A methionine on a helix of the target, a bacterial NYN domain-containing protein, lies at the centre of this site, surrounded by hydrophobic side chains and, farther out, aspartates. The binder is a 73-residue minibinder that meets this surface with helices 1 and 3. All structures here are predictions, and effects on binding are computed from them rather than measured.

Target sequence: MRDKETIAVFIDADNAPAQKIDKVLSELARYGVVNIRKAYGNWKNQNLKPWEDVLHEFAIQPIQQFDLTKGKNATDMALVIDVMDVLYTKDIDVICLVSSDCDFTPLVTRTLADGKFVIGFGERKAPLAFVNSWREKSTFSFC

Starting binder sequence: DRKERLRRLAERQAEIIERLAEENPDASEEEFERIVEREFEREFGRDRLFRRFYPFFFYLMMKELRALFAERQ

Modelled complex:
């Protein structure tokens, strides 16, 4: 018998504050067990330095941007590929996206169409289209 | 492996967009979008995995198009 849902967390580190991730993980514990914890970013970027201790402390797997010929959107590509992989296997109950990037709206819409629950963590000032795309509204202020 | 197939599709999509950008340096954003749509139908129209996850590939396409036209300004 399974009492808790399984959760995969995908963090867009370029658009999420490192100092808030402990609160995000604590809130997710109310929904289930977080089996996948991945953060995507260009880790050469000094702006992501606050993530060093957080990644280690919370056992979050850092995913390095792939060295594609275009370089652009490499972080988003890695994140999106991993989400598609999880949806294809259907062994995760809840997809959690940590980002305020409104470009994720099509991703959220497709995840809901596959019957997965989506939990989002972002800034309260996120664009309206992004906020309106969440099935279960979980708009949390990072600040 | 499925994850590798998804990766190859995303990479192929990006390659096509880059090639079309080089071939059409003066196209407007609207004209370029139509060119890309025709090529995607030809290249991916029968790919079941691409069609199943089209919103994800569309997301990736839009990000690349935004970056492309930001550079042209």
């Amino acid at each position: 018998m399974r009492d808790k849902e399984t959760i995969a967390v995908f963090i867009d580190a370029d658009n999420a504050p490192a100092q808030k991730i402990d609160k995000v993980l604590s809130e997710l514990a109310r929904y289930g067990v977080v089996n996948i914890r991945k953060a995507y970013g260009n880790w050469k970027n000094q702006n992501l330095k606050p993530w060093e201790d957080v990644l280690h402390e919370f056992a979050i797997q850092p995913i390095q941007q792939f060295d594609l010929t275009k370089g652009k959107n490499a972080t988003d590509m890695a994140l999106v590929i991993d989400v598609m992989d999880v949806l294809y296997t259907k062994d995760i109950d809840v997809i959690c996206l940590v980002s305020s990037d409104c470009d994720f709206t099509p991703l959220v819409t497709r995840t809901l169409a596959d019957g997965k629950f989506v939990i989002g963590f972002g800034e309260r000032k996120a664009p309206l289209a992004f906020v309106n795309s969440w099935r279960e509204k979980s708009t949390f202020s990072f600040c | 492996d499925r994850k590798e197939r998804l990766r190859r599709l995303a990479e192929r999509q990006a390659e096509i967009i880059e090639r079309l950008a080089e071939e059409n340096p003066d196209a407007s954003e609207e004209e370029f979008e139509r060119i890309v749509e025709r090529e995607f139908e030809r290249e991916f129209g029968r790919d079941r995995l691409f069609r199943r996850f089209y919103p994800f590939f569309f997301y990736l396409m839009m990000k690349e198009l935004r970056a492309l036209f930001a550079e042209r300004q």

## Variant 1: E11G, F53Q, L60S

Set against the starting binder, the E11G, F53Q, L60S variant is predicted to bind far worse. Originally, binder Glu11 touches target Leu68, while helix 3 puts Phe53 against target Met84, Leu87 and Tyr88, and Leu60 against target Met77 and Val80. The variant cannot be placed reliably. Polar groups on this hydrophobic surface are a likely cause, though no substitution is isolated.

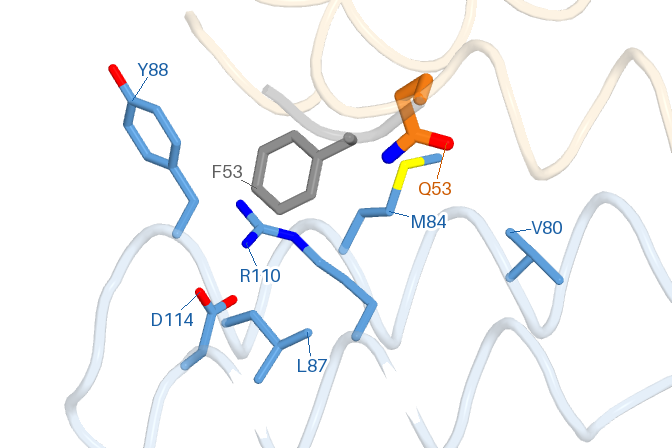
F53Q, overlaid on the earlier pose near target Met84, Leu87 and Tyr88, with the old side chain gray, the new one orange and target residues blue. These views use one predicted model apiece and draw its polar contacts as dashes; the text goes by what most predictions agree on, which may be fewer bonds.

## Variant 2: K63Y

With K63Y, modelled binding appears about the same. Binder Lys63, on helix 3, forms salt bridges with target Asp76, Asp101 and Asp103; tyrosine gives these up and rests against target Asn73 and Asp76. The bridges seem dispensable, perhaps because ring packing compensates. The start remains the running best.

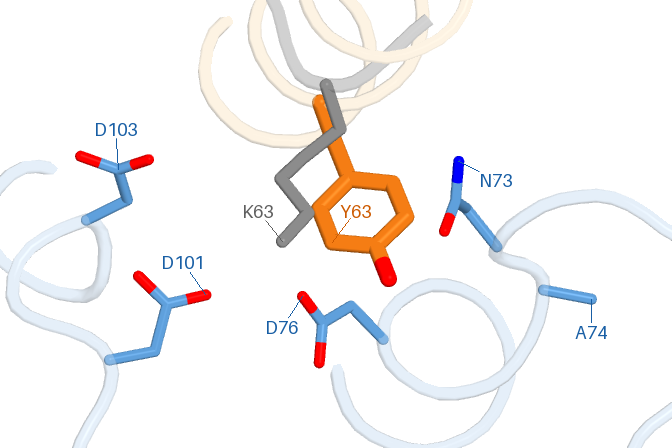
K63Y beside target Asn73, Asp76, Asp101 and Asp103.

## Variant 3: K3R

If K3R is introduced on helix 1, the computed verdict is essentially no change. Either side chain pairs with target Asp82 and lies against Ile81 and Asp85. Arginine avoids a close approach to positively charged target Lys38, without evident benefit, and is not kept.

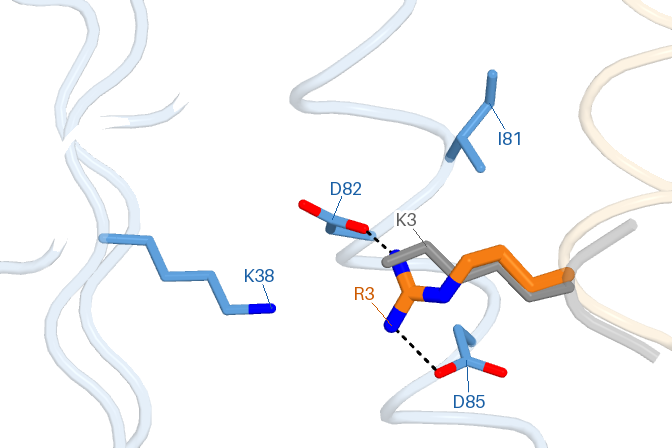
K3R among target Lys38, Ile81, Asp82 and Asp85.

## Variant 4: F57Y

Predicted affinity for F57Y goes down. Binder Phe57, on helix 3, contacts target Met84, and with tyrosine the docking becomes uncertain. The added hydroxyl may be costly to bury in nonpolar surroundings.

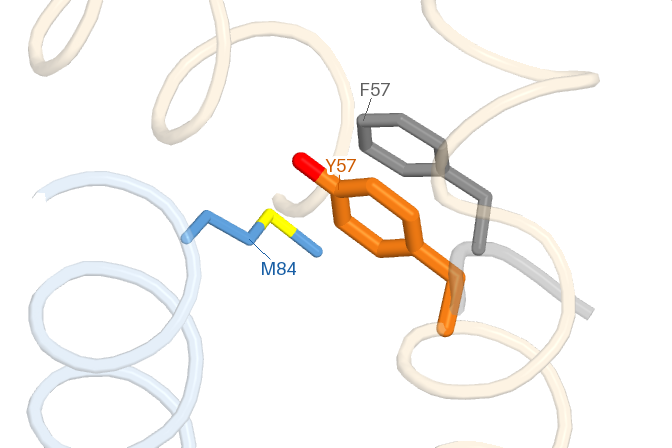
F57Y next to target Met84.

## Variant 5: F57Q, Y59H, K63I

With F57Q, Y59H and K63I in place, the binder is expected to bind far worse, and no dependable pose emerges. Binder Tyr59 normally hydrogen-bonds to target Asp76 and contacts Val80, Asp103 and Phe104. Replacing it along with the binder's Phe57 ring and Lys63 charge probably removes too much support from helix 3.

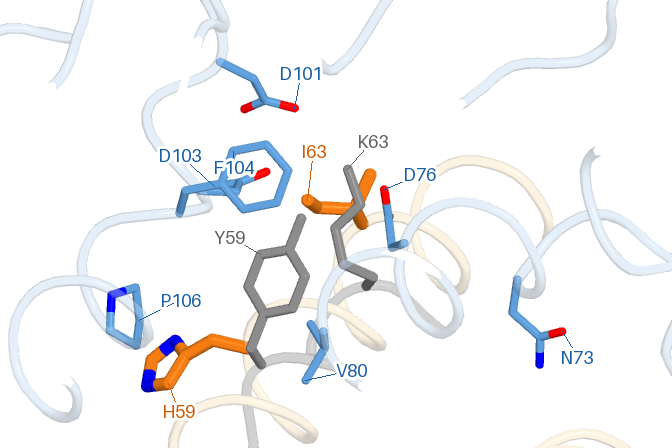
Y59H and K63I near target Asp76, Val80, Asp103 and Phe104.

## Variant 6: A10V, E64A

Together, A10V and E64A seem not to matter for predicted binding. On helix 1, valine keeps alanine's contact with target Met77 and adds Ile81. Binder position 64 stays peripheral, while binder Lys63 loses its bridge to target Asp103. Gain and loss may cancel; neither substitution is retained.

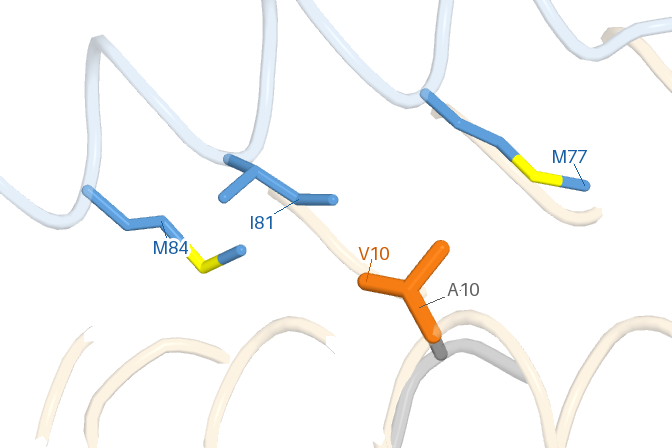
A10V beside target Met77, Ile81 and Met84.

## Variant 7: R52S, Y59F, L60V

Compared with the running best, R52S, Y59F and L60V give inferior predicted binding. The substitutions remove the arginine lying on target Tyr88, the hydroxyl bonded to target Asp76 and some bulk facing target Met77 and Val80. Without a trustworthy pose, the responsible change is unclear.

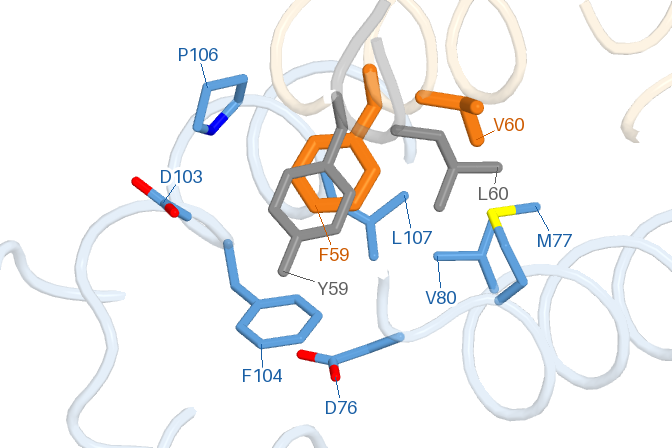
Y59F and L60V near target Asp76, Met77, Val80 and Phe104.

## Variant 8: R2P

In the presence of R2P, modelled binding appears enhanced. Proline keeps arginine's contacts with target Tyr88 and Thr89 but loses the salt bridge to Asp85. Binder Arg52 and Phe56 also disengage from target Arg110, ending a like-charge approach along with a backbone hydrogen bond and some packing. Reduced repulsion, or proline's fit at the start of helix 1, may explain the gain. This variant becomes the running best.

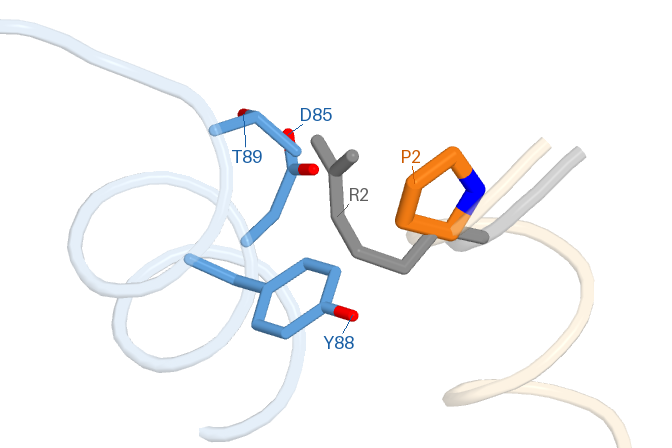
R2P beside target Asp85, Tyr88 and Thr89.

## Variant 9: F58R, Y59F, A67E

If F58R, Y59F and A67E are added, the prediction is improvement. Binder position 59 loses hydrogen bonds to target Asp76 and Asp101, but the ring keeps its packing and adds target Pro106. Binder Glu67 hydrogen-bonds to target Asn73, where alanine made no lasting contact; binder position 58 stays off the interface. The credit cannot be divided, and all three substitutions carry forward.

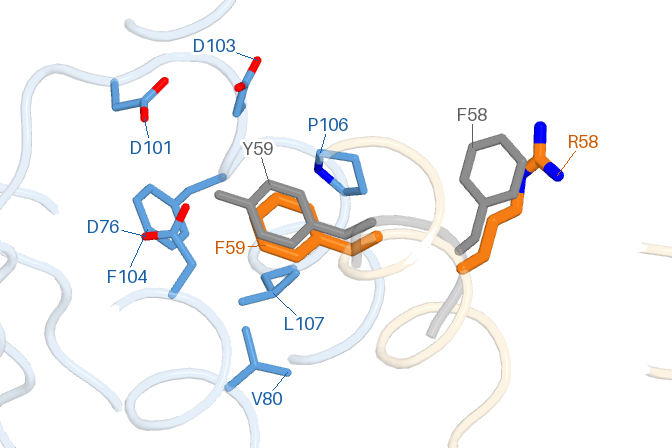
Y59F and F58R, shown with target Asp76, Val80, Phe104 and Pro106.

## Variant 10: E18Q, E64Q

Predicted affinity for E18Q with E64Q stays about the same. Binder position 18 loses a faint contact with target Lys70, and binder position 64 still only grazes target Asn73. These charges probably sit too far out to matter. The running best stands.

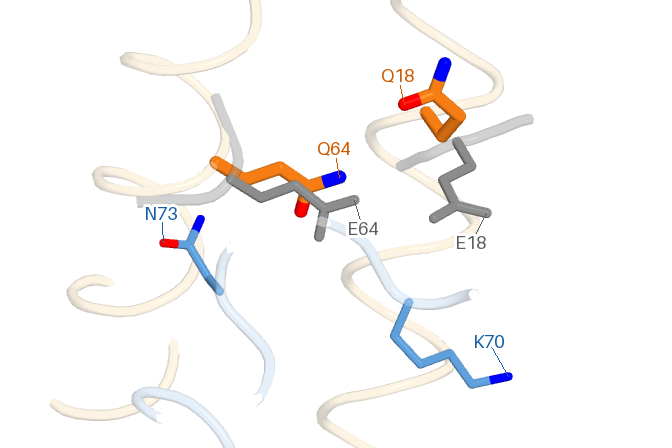
E64Q and E18Q near target Asn73 and Lys70.

## Variant 11: F53K, K63E

With F53K and K63E in place, computed binding is far worse, with no reliable pose. Lysine would put a charge against target Met84 and Leu87, and glutamate would face target Asp76, Asp101 and Asp103. Either mismatch could contribute: tolerating a neutral tyrosine at binder position 63 does not imply tolerating an acid.

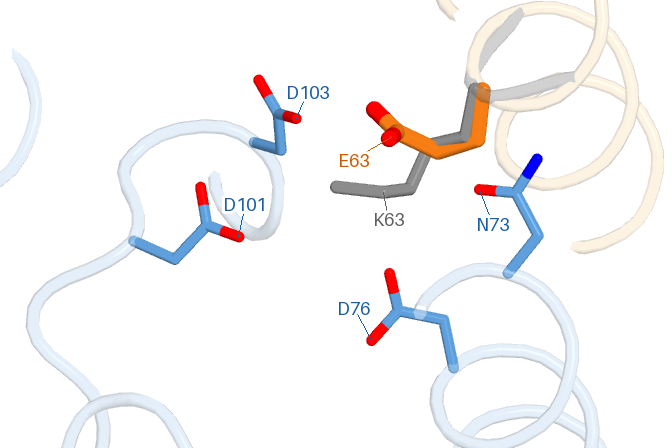
K63E, overlaid on the earlier pose near target Asp76, Asp101 and Asp103.

## Variant 12: L6I, L49V, E67D

Together, L6I, L49V and E67D seem to hurt predicted binding. Binder Ile6 keeps target Met84 but trades Asp85 for Ile81. Binder Val49 scarcely reaches target Tyr88, which leucine lay against, while binder Asp67 preserves the hydrogen bond to target Asn73. Altered packing is a plausible cause.

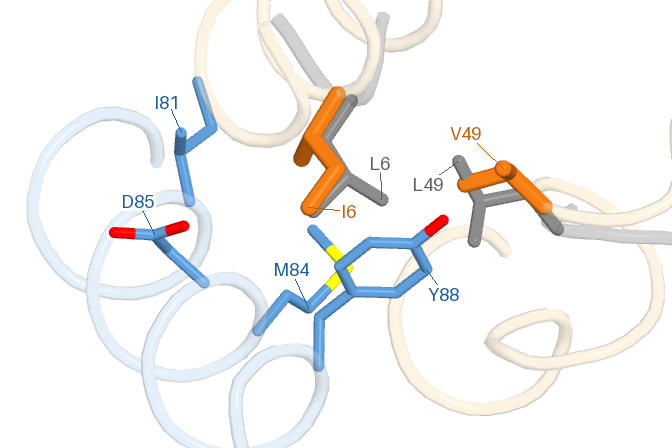
L6I and L49V near target Ile81, Met84, Asp85 and Tyr88.

## Variant 13: L6I, F53L, F56L

Set against the running best, L6I, F53L and F56L give far inferior modelled binding. Binder Ile6 shifts as before. Both new leucines retain target Met84, but binder position 53 loses target Leu87 and Tyr88, and binder position 56 exchanges target Val80, Val83, Leu87, Leu107 and Arg110 for Thr111. Hydrophobicity alone seems a poor replacement for the rings' broad surfaces.

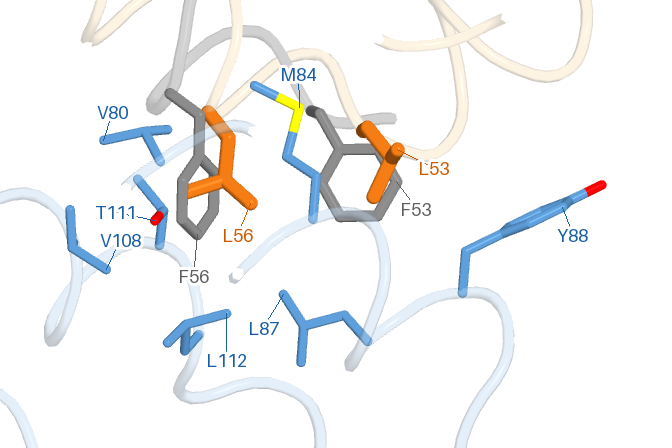
F56L and F53L among target Val80, Met84, Leu87, Tyr88 and Thr111.

## Variant 14: F32L, F56H

With F32L and F56H, computed binding appears enhanced. Binder His56 covers less of the target than phenylalanine, but keeps target Val80 and Met84, contacts Leu112 and hydrogen-bonds to its backbone. Binder Phe59 also switches from target Leu107 to Leu112. A ring able to hydrogen-bond plausibly suits this spot, although F32L, off the interface on helix 2, could act through the fold. Both join the running best.

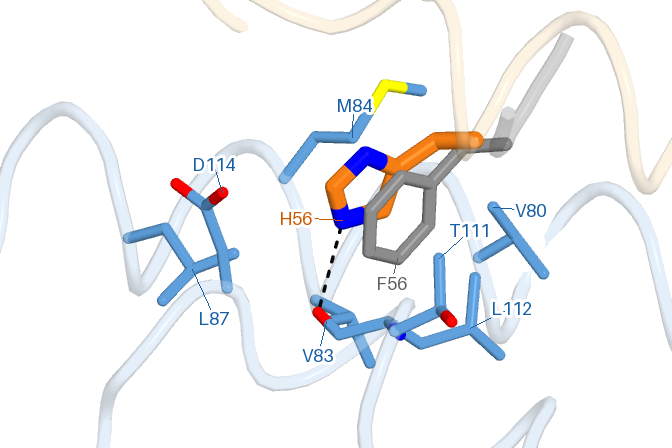
F56H beside target Val80, Met84 and Leu112.

## Variant 15: F59G, E67N

If F59G and E67N are introduced, the predicted verdict is severe impairment. Glycine forfeits the ring's contacts with target Val80, Asp103, Phe104, Val108 and Leu112. Binder Glu67 by now pairs with target Lys72, whereas asparagine only brushes target Asn73. Binder His56 also loses target Leu112, and binder Arg52 its bridge to target Asp114, suggesting wider loosening of helix 3.

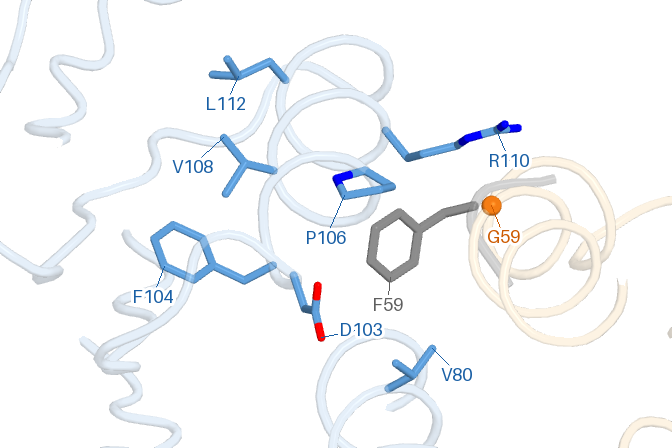
F59G among target Val80, Phe104, Val108 and Leu112.

## Variant 16: A10G, F57Y, E67N

Predicted affinity for A10G, F57Y and E67N drops sharply. Glycine gives up most of alanine's contact with target Met77 and Ile81 and may destabilize helix 1. Binder Asn67 replaces the target Lys72 salt bridge with a hydrogen bond to Asn73. Binder Tyr57 still touches target Met84, but its earlier result alone suggests it contributes.

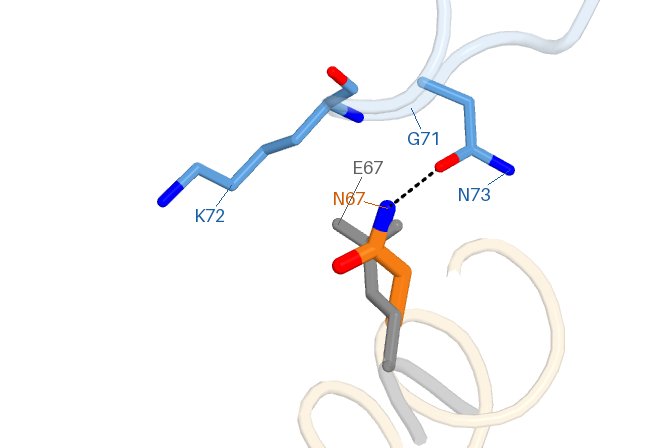
E67N near target Gly71, Lys72 and Asn73.

## Variant 17: F50Y, H56A

With F50Y and H56A in place, the binder is expected to bind far worse. Binder Ala56 keeps only target Met84, losing Val80 and Leu112. Binder Phe59 loses target Val108 and Leu112, and binder Arg52 trades target Asp114 for Tyr88. Binder position 50 has no persistent target contact either way, so the missing histidine is the likelier cause.

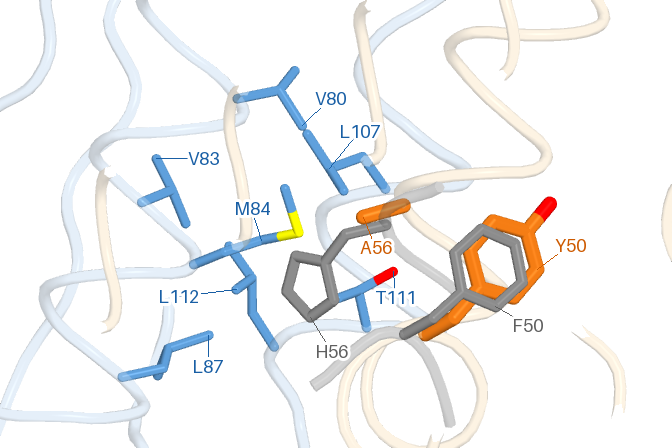
H56A and F50Y, shown with target Val80, Met84 and Leu112.

## What the target wants

The best design overall is variant 14, carrying R2P, F32L, F56H, F58R, Y59F and A67E. It is predicted to bind far better than the start, with a confidently modelled interface.

Final binder sequence: DPKERLRRLAERQAEIIERLAEENPDASEEELERIVEREFEREFGRDRLFRRFYPHFRFLMMKELRELFAERQ

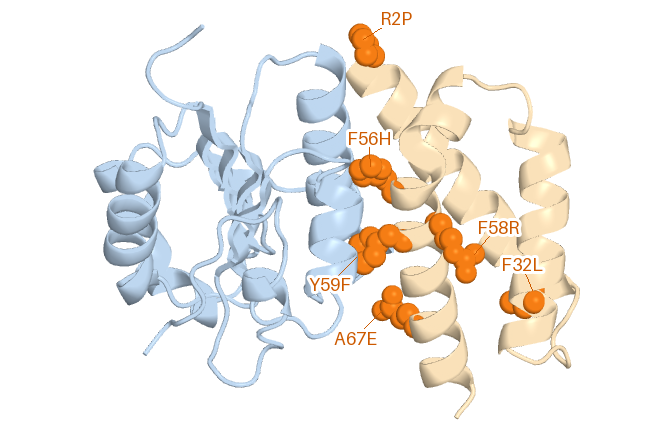
The final complex, with the target pale blue, the binder pale orange and side chains that differ from the start as orange spheres.

The predictions favor rings along binder helix 3: Phe53 against target Met84, Leu87 and Tyr88; Phe57 on target Met84; His56 bonded to the backbone of target Leu112; and Phe59 among target Val80, Phe104 and Leu112. Binder Leu6, Ala10, Leu49 and Leu60 complete the nonpolar face, and proline suits position 2.

Around this core, the favored design has complementary charges: binder Lys3 for target Asp82, binder Arg52 for target Asp114, binder Lys63 and Arg66 for the acidic patch around target Asp103, and binder Glu67 for target Lys72. Arginine at binder position 3, tyrosine at 63 and neutral residues at 18 and 64 appear tolerated.

The predictions disfavor tyrosine at binder position 57. From combined substitutions, and so less certainly, they also argue against losing the rings at 53, 56 or 59, shortening the leucines at 49 or 60, and placing glycine at 10, an acid at 63 or asparagine at 67.